Biochemist: The target is the peptidoglycan-associated lipoprotein of a Rhodospirillaceae bacterium: MTRVLFGLTTAAFVLSACQTTPSQNDDVSGLGDADSELITGALSTGDIDGLALDRPVPTLEWVSYAYGDRVLFDSDSAGLTTEGQEIVRGWADWMKMFPDIVVRIEGHCDERGTREYNLALGEKRATAVRNLLIALGVAPHRIAVVSYGKERPVVAGHTAESWSENRRGVLTLI

The starting nanobody, numbered sequentially along its chain, is: QVQLVESGGGLVQAEGSLRLSCLVSGDIYGLNNMGWYRQAPGKQREFVARIKVLTPNIYADSVRGRFTISKDNSKKTLYLQMGSLQPEDTAVYYCRLLRRVSYWGQGTQVTVSS

The predicted pose of the binder on its target:
């Protein structure tokens, strides 16, 4: 049988996003405002980070842009939240694309408690991330862990907001 | 300096719809690593949705299929389309940008009457 004659009404309108998929219509509306000069500018640093989102590369900058470089933990917990699990899934997907990448997961805590307690808690946090990466198919030798306890705050201060930012597992490259 | 401003909240009947907006101002690298959170009266703030770059967006189980997160990079705006709203969705909704530290908006109230 010859061709199906369906290529009419959807292609009959103006080309106001003709090269985009339906799942990306929101991004297309922003792109529809661009001229030919923006094609060159869209690949530079600006509203779009200048990284090629559809071209993964084995760099910390790229994975941080695509998925983030850290997960946060609740007080006195080493359990990964739903959001944390999804971030770690992104890291696993990325590491499977690039088999030579070896990562180190840094475990960190807020200031409350002893140094020894927080060293152990940071270790549990980093290990929780490592265990999930392994469960998602990343080879164990590709994942190192280290705990900094409370010694490396990212936000100084004695507020709940400072503490929430400091309770973290941070992705780094070896 | 980064600022996040939510809008679009209000009172709505059950089964109704709302669209929340989060306008991001300041020097940022795009609308990646952003999401929506909510806090109901007497409860802890909980995750709602996260925008993803290369994979499907992430949703809490309680909102999957009813809420849609999206973005418009040119307007520096993150959206949450909320459909089939229920009284249990009543909360203050916050947008969040996670970089080295989190940036939070002040929140917008959503109230769903039965």
């Amino acid at each position: 049988m010859t061709r199906v004659l369906f290529g009419l009404t959807t292609a009959a309108f103006v080309l106001s996003a003709c090269q985009t998929t339906p799942s990306q219509n929101d991004d297309v509306s922003g792109l529809g405002d661009a001229d030919s000069e923006l094609i060159t500018g869209a690949l530079s640093t600006g509203d779009i980070d200048g990284l090629a989102l559809d071209r993964p590369v084995p760099t910390l900058e790229w994975v941080s842009y695509a998925y983030g470089d850290r997960v946060l933990f609740d007080s006195d917990s080493a359990g990964l939240t739903t959001e944390g699990q999804e971030i770690v899934r992104g890291w696993a997907d990325w590491m499977k694309m690039f088999p030579d990448i070896v990562v180190r997961i840094e475990g960190h805590c807020d200031e409350r408690g002893t140094r020894e307690y927080n060293l152990a808690l940071g270790e549990k946090r980093a290990t929780a991330v490592r265990n999930l990466l392994i469960a998602l198919g990343v080879a164990p030798h590709r994942i190192a862990v280290v705990s900094y306890g409370k010694e490396r705050p990212v936000v100084a201060g004695h507020t709940a907001e400072s503490w929430s930012e400091n309770r973290r597992g941070v992705l780094t490259l070896i | 300096q980064v600022q996040l401003v939510e809008s679009g909240g209000g009172l709505v009947q059950a089964e109704g719809s709302l669209r929340l907006s989060c306008l991001v101002s300041g020097d940022i690298y795009g609308l990646n690593n952003m999401g929506w959170y909510r806090q109901a009266p007497g409860k802890q703030r909980e995750f709602v949705a996260r925008i993803k770059v290369l994979t499907p967006n992430i949703y809490a189980d309680s909102v999957r299929g009813r809420f849609t997160i999206s973005k418009d990079n040119s307007k520096k705006t993150l959206y949450l389309q909320m459909g089939s709203l229920q009284p249990e969705d009543t909360a203050v909704y916050y947008c969040r940008l996670l970089r080295r530290v989190s940036y939070w908006g002040q929140g917008t109230q959503v109230t769903v009457s039965s």

Structural biologist: All the structures and binding effects here are predicted by computation, not measured in a laboratory.

Biochemist: What is your verdict on Asn32Tyr/Arg50Tyr, in the nanobody's CDR1 and CDR2: a help, a hindrance, or neither?

Structural biologist: Neither, by prediction, so the starting design remains the reference. Two polar side chains become aromatic, but neither version settles into a reliable position on the target, leaving no contacts to compare.

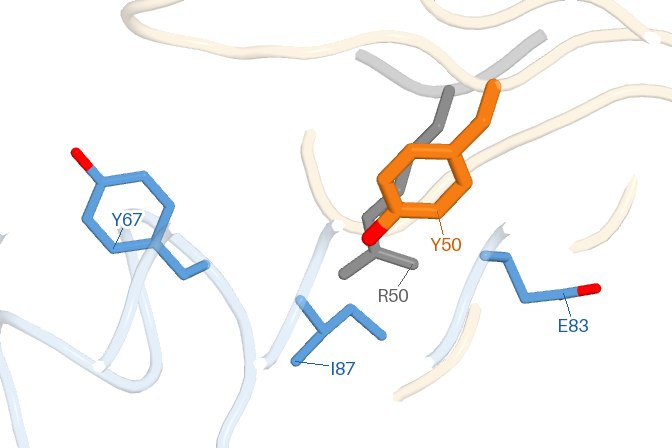
Arg50Tyr with target Tyr67, Glu83 and Ile87, showing the old side chain in gray, the new one in orange and target residues in blue. Dashes in these pictures mark polar contacts in a single prediction; the discussion ignores those that don't recur across predictions.

Biochemist: Can Ile58His, in CDR2, be regarded as beneficial?

Structural biologist: No, it is predicted to be detrimental, and we keep isoleucine. Histidine puts a polar ring in place of a hydrophobic side chain, but with placement uncertain for both designs, contacts cannot explain the loss.

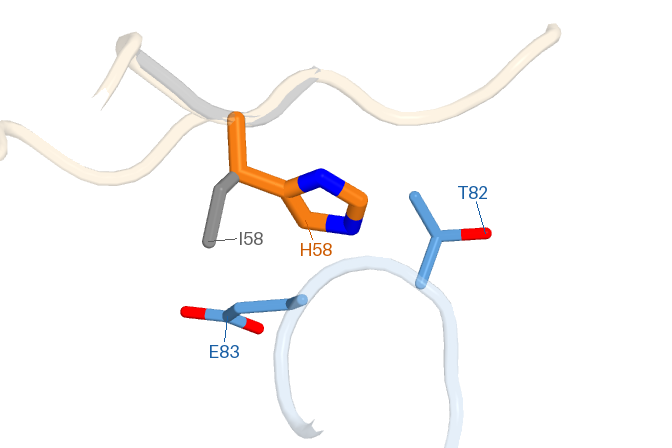
Ile58His with target Thr82 and Glu83, the old binder overlaid on the new pose.

Biochemist: What does Tyr29Phe, in CDR1, do to the strength of the complex?

Structural biologist: Nothing notable in the prediction, and the reference stands. The mutation removes only a hydroxyl, and where the nanobody sits is still unresolved.

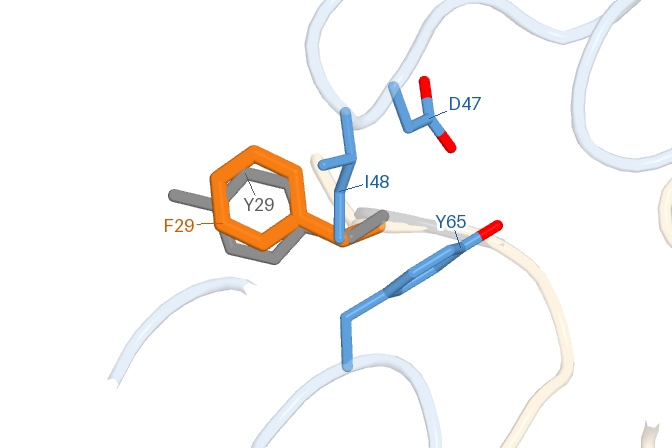
Tyr29Phe with target Asp47, Ile48 and Tyr65, the old binder overlaid on the new pose.

Biochemist: Will the target be bound less tightly after Val101Phe, in CDR3?

Structural biologist: Yes, less tightly, the prediction says, so valine stays. The ring may be too bulky, but that is a guess, since neither design has a trustworthy binding mode.

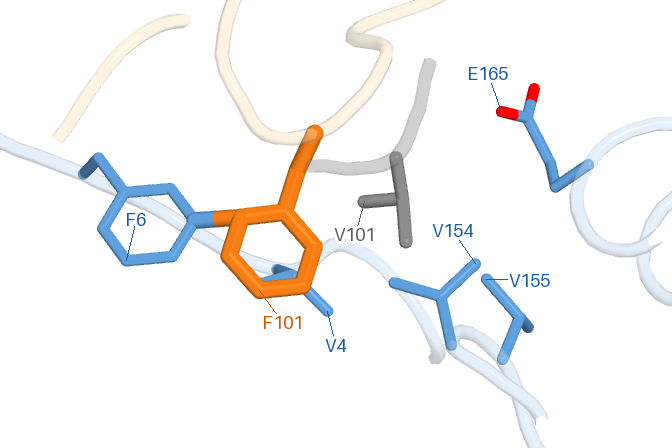
Val101Phe with target Val154, Val155 and Glu165.

Biochemist: Is Leu54Phe, in CDR2, a help or a hindrance?

Structural biologist: A predicted help, and this variant becomes the reference. With leucine the nanobody has no dependable placement. With phenylalanine it gains one, the ring resting against Trp62 and Ala66 on a target helix. A broad, flat side chain suits a tryptophan and a small methyl group, so I infer that it gives the loop a hydrophobic anchor.

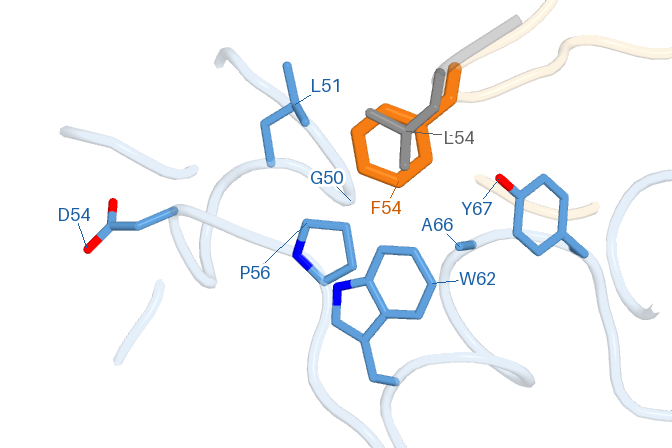
Leu54Phe with target residues including Trp62, Ala66 and Tyr67.

Biochemist: Does Asp27Ile/Asn33Ser, both in CDR1, benefit engagement of the target?

Structural biologist: No, it is predicted to be strongly detrimental, and we discard it. In the reference, the nanobody's Asp27 makes no lasting contact, while its Asn33 hydrogen-bonds to the backbone of target Ser64 and Gly68. The variant loses its defined placement. Serine may be too short to reach those backbone groups, but I cannot separate that from the effect of removing the charge at position 27.

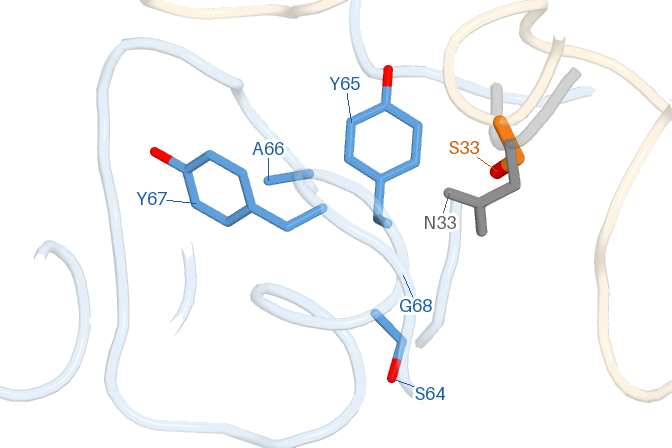
Asn33Ser with the target stretch from Ser64 to Gly68.

Biochemist: How does Arg96Ile, at the base of CDR3, affect the complex?

Structural biologist: It greatly weakens the modelled complex, so arginine stays. Arg96 only grazes target Leu72, yet with isoleucine the nanobody can no longer be placed reliably. So slight a contact does not explain so large a loss. Perhaps the charge matters, or the side chain supports the loop.

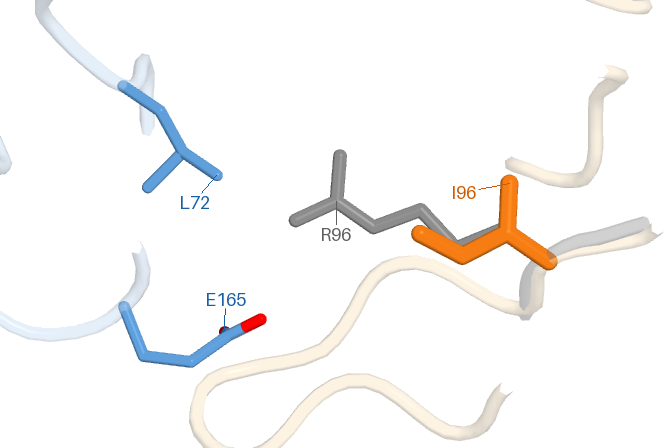
Arg96Ile with target Leu72 and Glu165, the variant overlaid on the earlier design's pose.

Biochemist: Is binding any looser after Tyr29Arg, in CDR1?

Structural biologist: No, it is predicted to be tighter, and this is the new reference. The nanobody's tyrosine lies against target Tyr65, whereas arginine just brushes it, and the nanobody shifts position. Reduced contact does not itself explain a gain. Giving up the ring may permit a better overall fit, and a positive charge may suit this acidic target, though no salt bridge appears at that position.

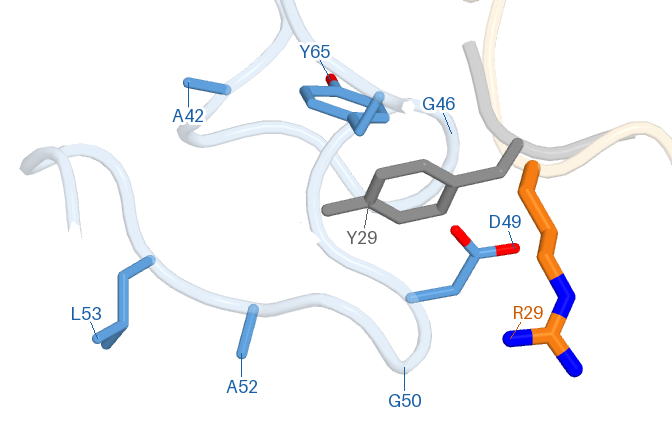
Tyr29Arg with target residues including Asp49, Leu53 and Tyr65.

Biochemist: What is your verdict on Phe54Val/Arg99Gly, in CDR2 and CDR3?

Structural biologist: A severe hindrance in the prediction, so the reference is unchanged. Beforehand, the nanobody's Phe54 sits against target Trp62 and Ala66, and its Arg99 lightly touches target Asp69 and Arg70. Afterward, there is no credible docking. I suspect the loss of the aromatic anchor, but glycine also removes a charge and can loosen a loop, so either mutation could contribute.

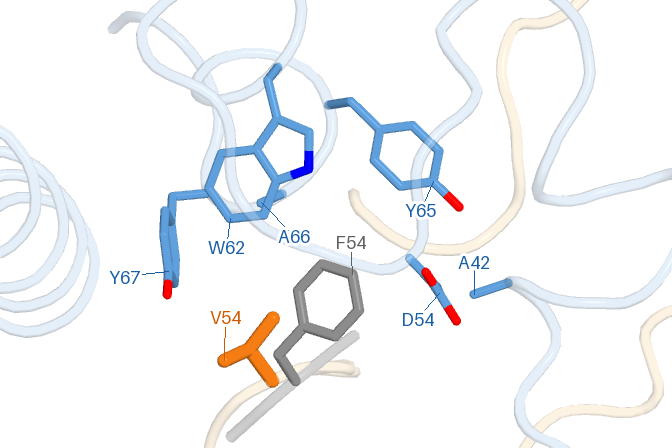
Phe54Val with target residues including Trp62, Tyr65 and Ala66, the variant overlaid on the earlier design's pose.

Biochemist: Can Leu98Gln, in CDR3, be considered beneficial?

Structural biologist: Yes, the predicted benefit is large, and we carry it forward. Leucine presses against target Arg70, while glutamine only skims Arg70 and Leu72. The nanobody moves, and its Val53 in CDR2 gains contact with target Tyr65. A polar amide may be more comfortable than leucine beside a charged arginine, but the gain could equally come from the reseating of the whole interface.

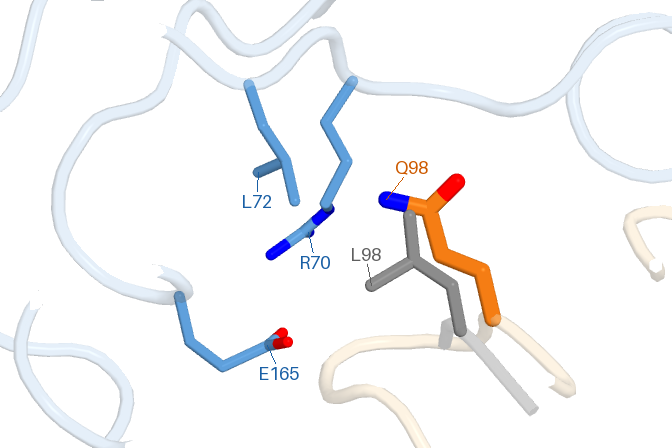
Leu98Gln with target Arg70, Leu72 and Glu165.

Biochemist: What does Arg96Thr do to the strength of the complex?

Structural biologist: It weakens it sharply, by prediction, and is dropped. In the current reference, the nanobody's Arg96 forms a salt bridge with target Glu83. Threonine is short and uncharged, so it cannot do that, and the placement becomes uncertain. Both isoleucine and threonine fare badly here, which suggests a need for arginine's length or charge. The bridge cannot be the whole story, since it is absent from the reference used for isoleucine.

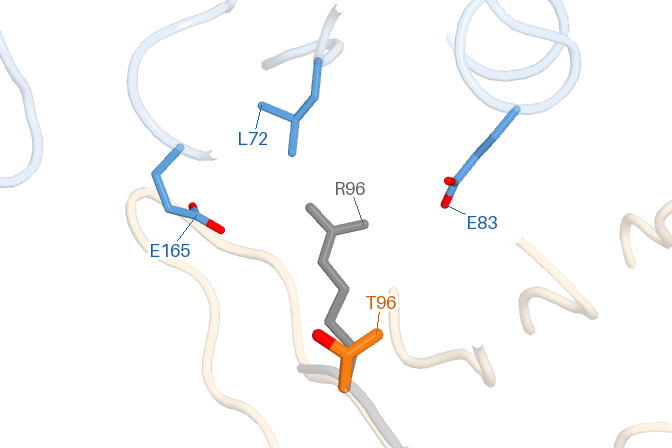
Arg96Thr with target Leu72, Glu83 and Glu165, the variant overlaid on the earlier design's pose.

Biochemist: Will the target be held less tightly after Val101Ile?

Structural biologist: No, about equally tightly in the prediction, so we retain valine. It nestles against target Val154 and Val155, while isoleucine, in a shifted pose, keeps only Val155. Taken with the phenylalanine variant, this suggests that the hydrophobic loop patch tolerates an extra carbon but does not reward bulk.

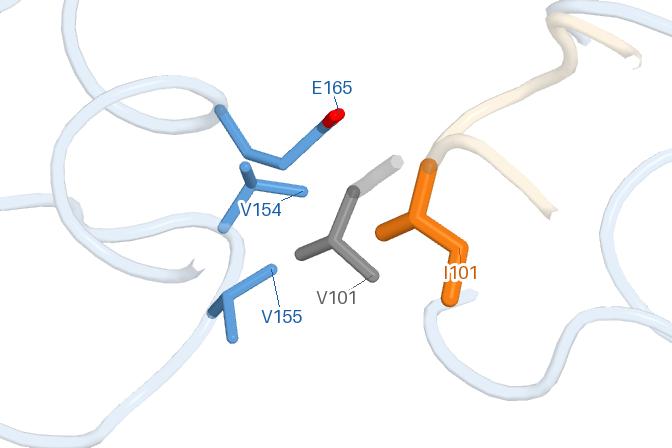
Val101Ile with target Val154, Val155 and Glu165.

Biochemist: Would you call Gly30Asp/Lys52Met, in CDR1 and CDR2, a help, a hindrance, or neither?

Structural biologist: A predicted help, and both mutations enter the reference. The nanobody's Gly30 has no persistent contact, whereas aspartate lies against target Tyr65 and hydrogen-bonds to it, as a carboxylate readily can with a tyrosine. At position 52, lysine and methionine both rest against target Tyr67, but methionine does so without bringing a charge that needs solvating. Both changes are plausible gains, and the pose also shifts, so neither gets the credit alone.

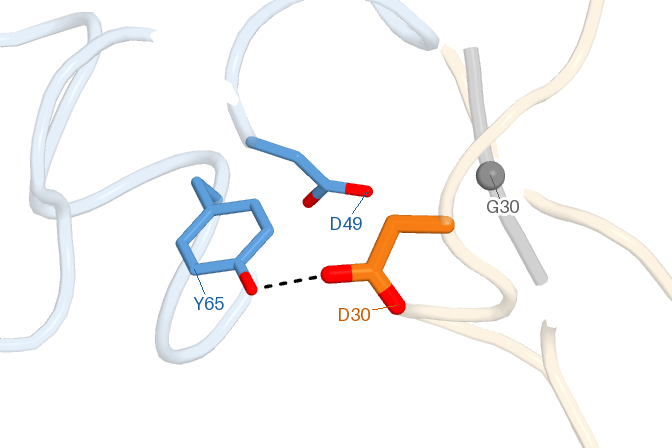
Gly30Asp with target Asp49 and Tyr65.

Biochemist: Is Ile28Val, in CDR1, beneficial for engaging the target?

Structural biologist: No, it is predicted to be inconsequential, and isoleucine stays. The pose moves, but neither side chain keeps a steady hold on the target, so trimming a carbon probably changes little.

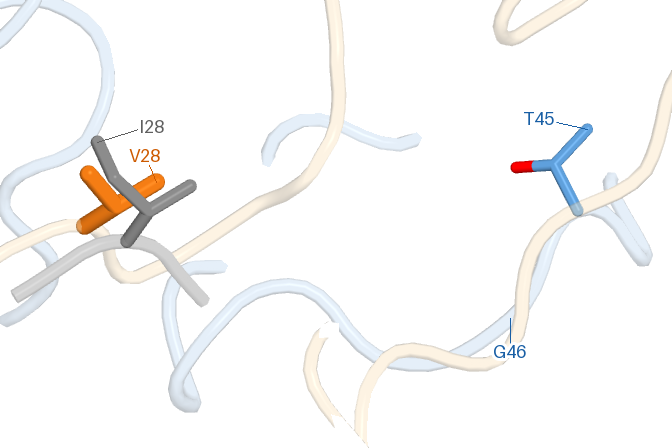
Ile28Val with target Thr45 and Gly46.

Biochemist: What does Phe54Val/Arg99Gly do to the complex on the present reference?

Structural biologist: It weakens predicted binding, though less drastically than before, and is not kept. The nanobody's Phe54 now covers target Asp54, Trp62, Tyr65 and Ala66. Valine keeps Trp62 and Ala66 and reaches Tyr67, but loses Asp54 and Tyr65. Position 99 just grazes target Arg70 as either arginine or glycine. The nanobody shifts, and its Val53 picks up target Leu53, evidently without making up the loss. The mutations adopted in between may cushion this pair, whose separate effects remain unknown.

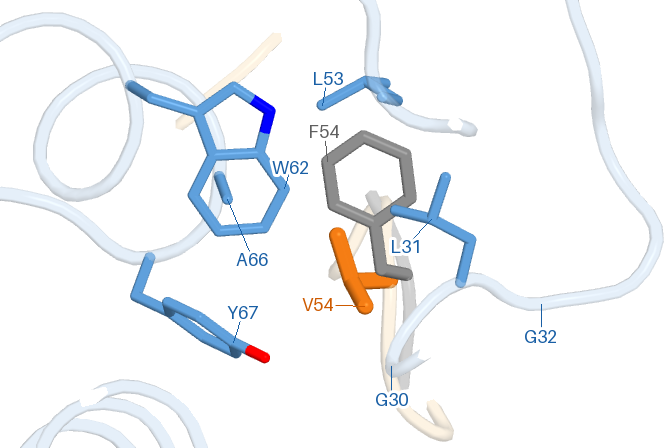
Phe54Val with target residues including Leu53, Trp62, Ala66 and Tyr67, the old binder overlaid on the new pose.

Biochemist: Which design comes out best overall?

Structural biologist: The one carrying Tyr29Arg/Gly30Asp/Lys52Met/Leu54Phe/Leu98Gln. It is predicted to bind far better than the start, with a confidently modelled interface. Its sequence is: QVQLVESGGGLVQAEGSLRLSCLVSGDIRDLNNMGWYRQAPGKQREFVARIMVFTPNIYADSVRGRFTISKDNSKKTLYLQMGSLQPEDTAVYYCRLQRRVSYWGQGTQVTVSS

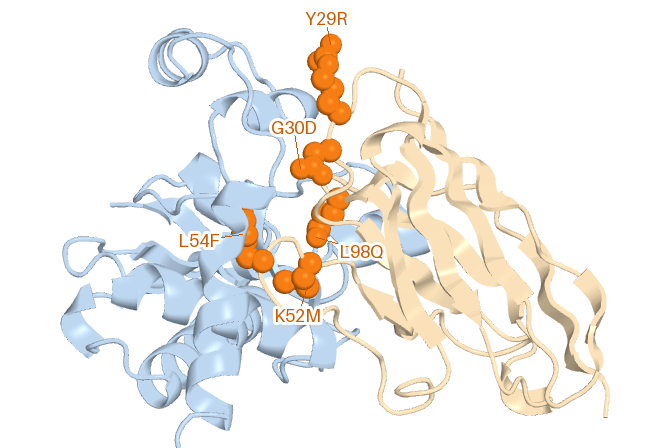
The whole final complex, with the target in pale blue, the binder in pale orange and side chains that differ from the start as orange spheres.

Biochemist: So what does this target want from a binder?

Structural biologist: The predictions favor hydrophobic cover for the target helix from Trp62 to Tyr67, with an aromatic ring at nanobody position 54 and nonpolar Met52 and Val53 beside it. Around that they favor hydrogen bonds, from the nanobody's Asp30 to target Tyr65 and from its Asn32 and Asn33 to the nearby target backbone.

Target Glu83 takes a salt bridge from the nanobody's Arg50, a hydrogen bond from its Tyr37 and packing from its Phe47, while the nanobody's Ile58 lies against target Glu86. In CDR3, polar Gln98 and the backbone of Arg100 meet target Arg70, a modest aliphatic side chain at 101 fits target Val154 and Val155, and Ser102 hydrogen-bonds to target Glu165. Arginine is preferred to tyrosine at nanobody position 29 and is worth keeping at 96, although neither appears among the final contacts.

The predictions disfavor isoleucine or threonine at 96 and the pairs Asp27Ile/Asn33Ser and Phe54Val/Arg99Gly. They also disfavor histidine at 58 and phenylalanine at 101, though those two results come from designs whose placement is uncertain.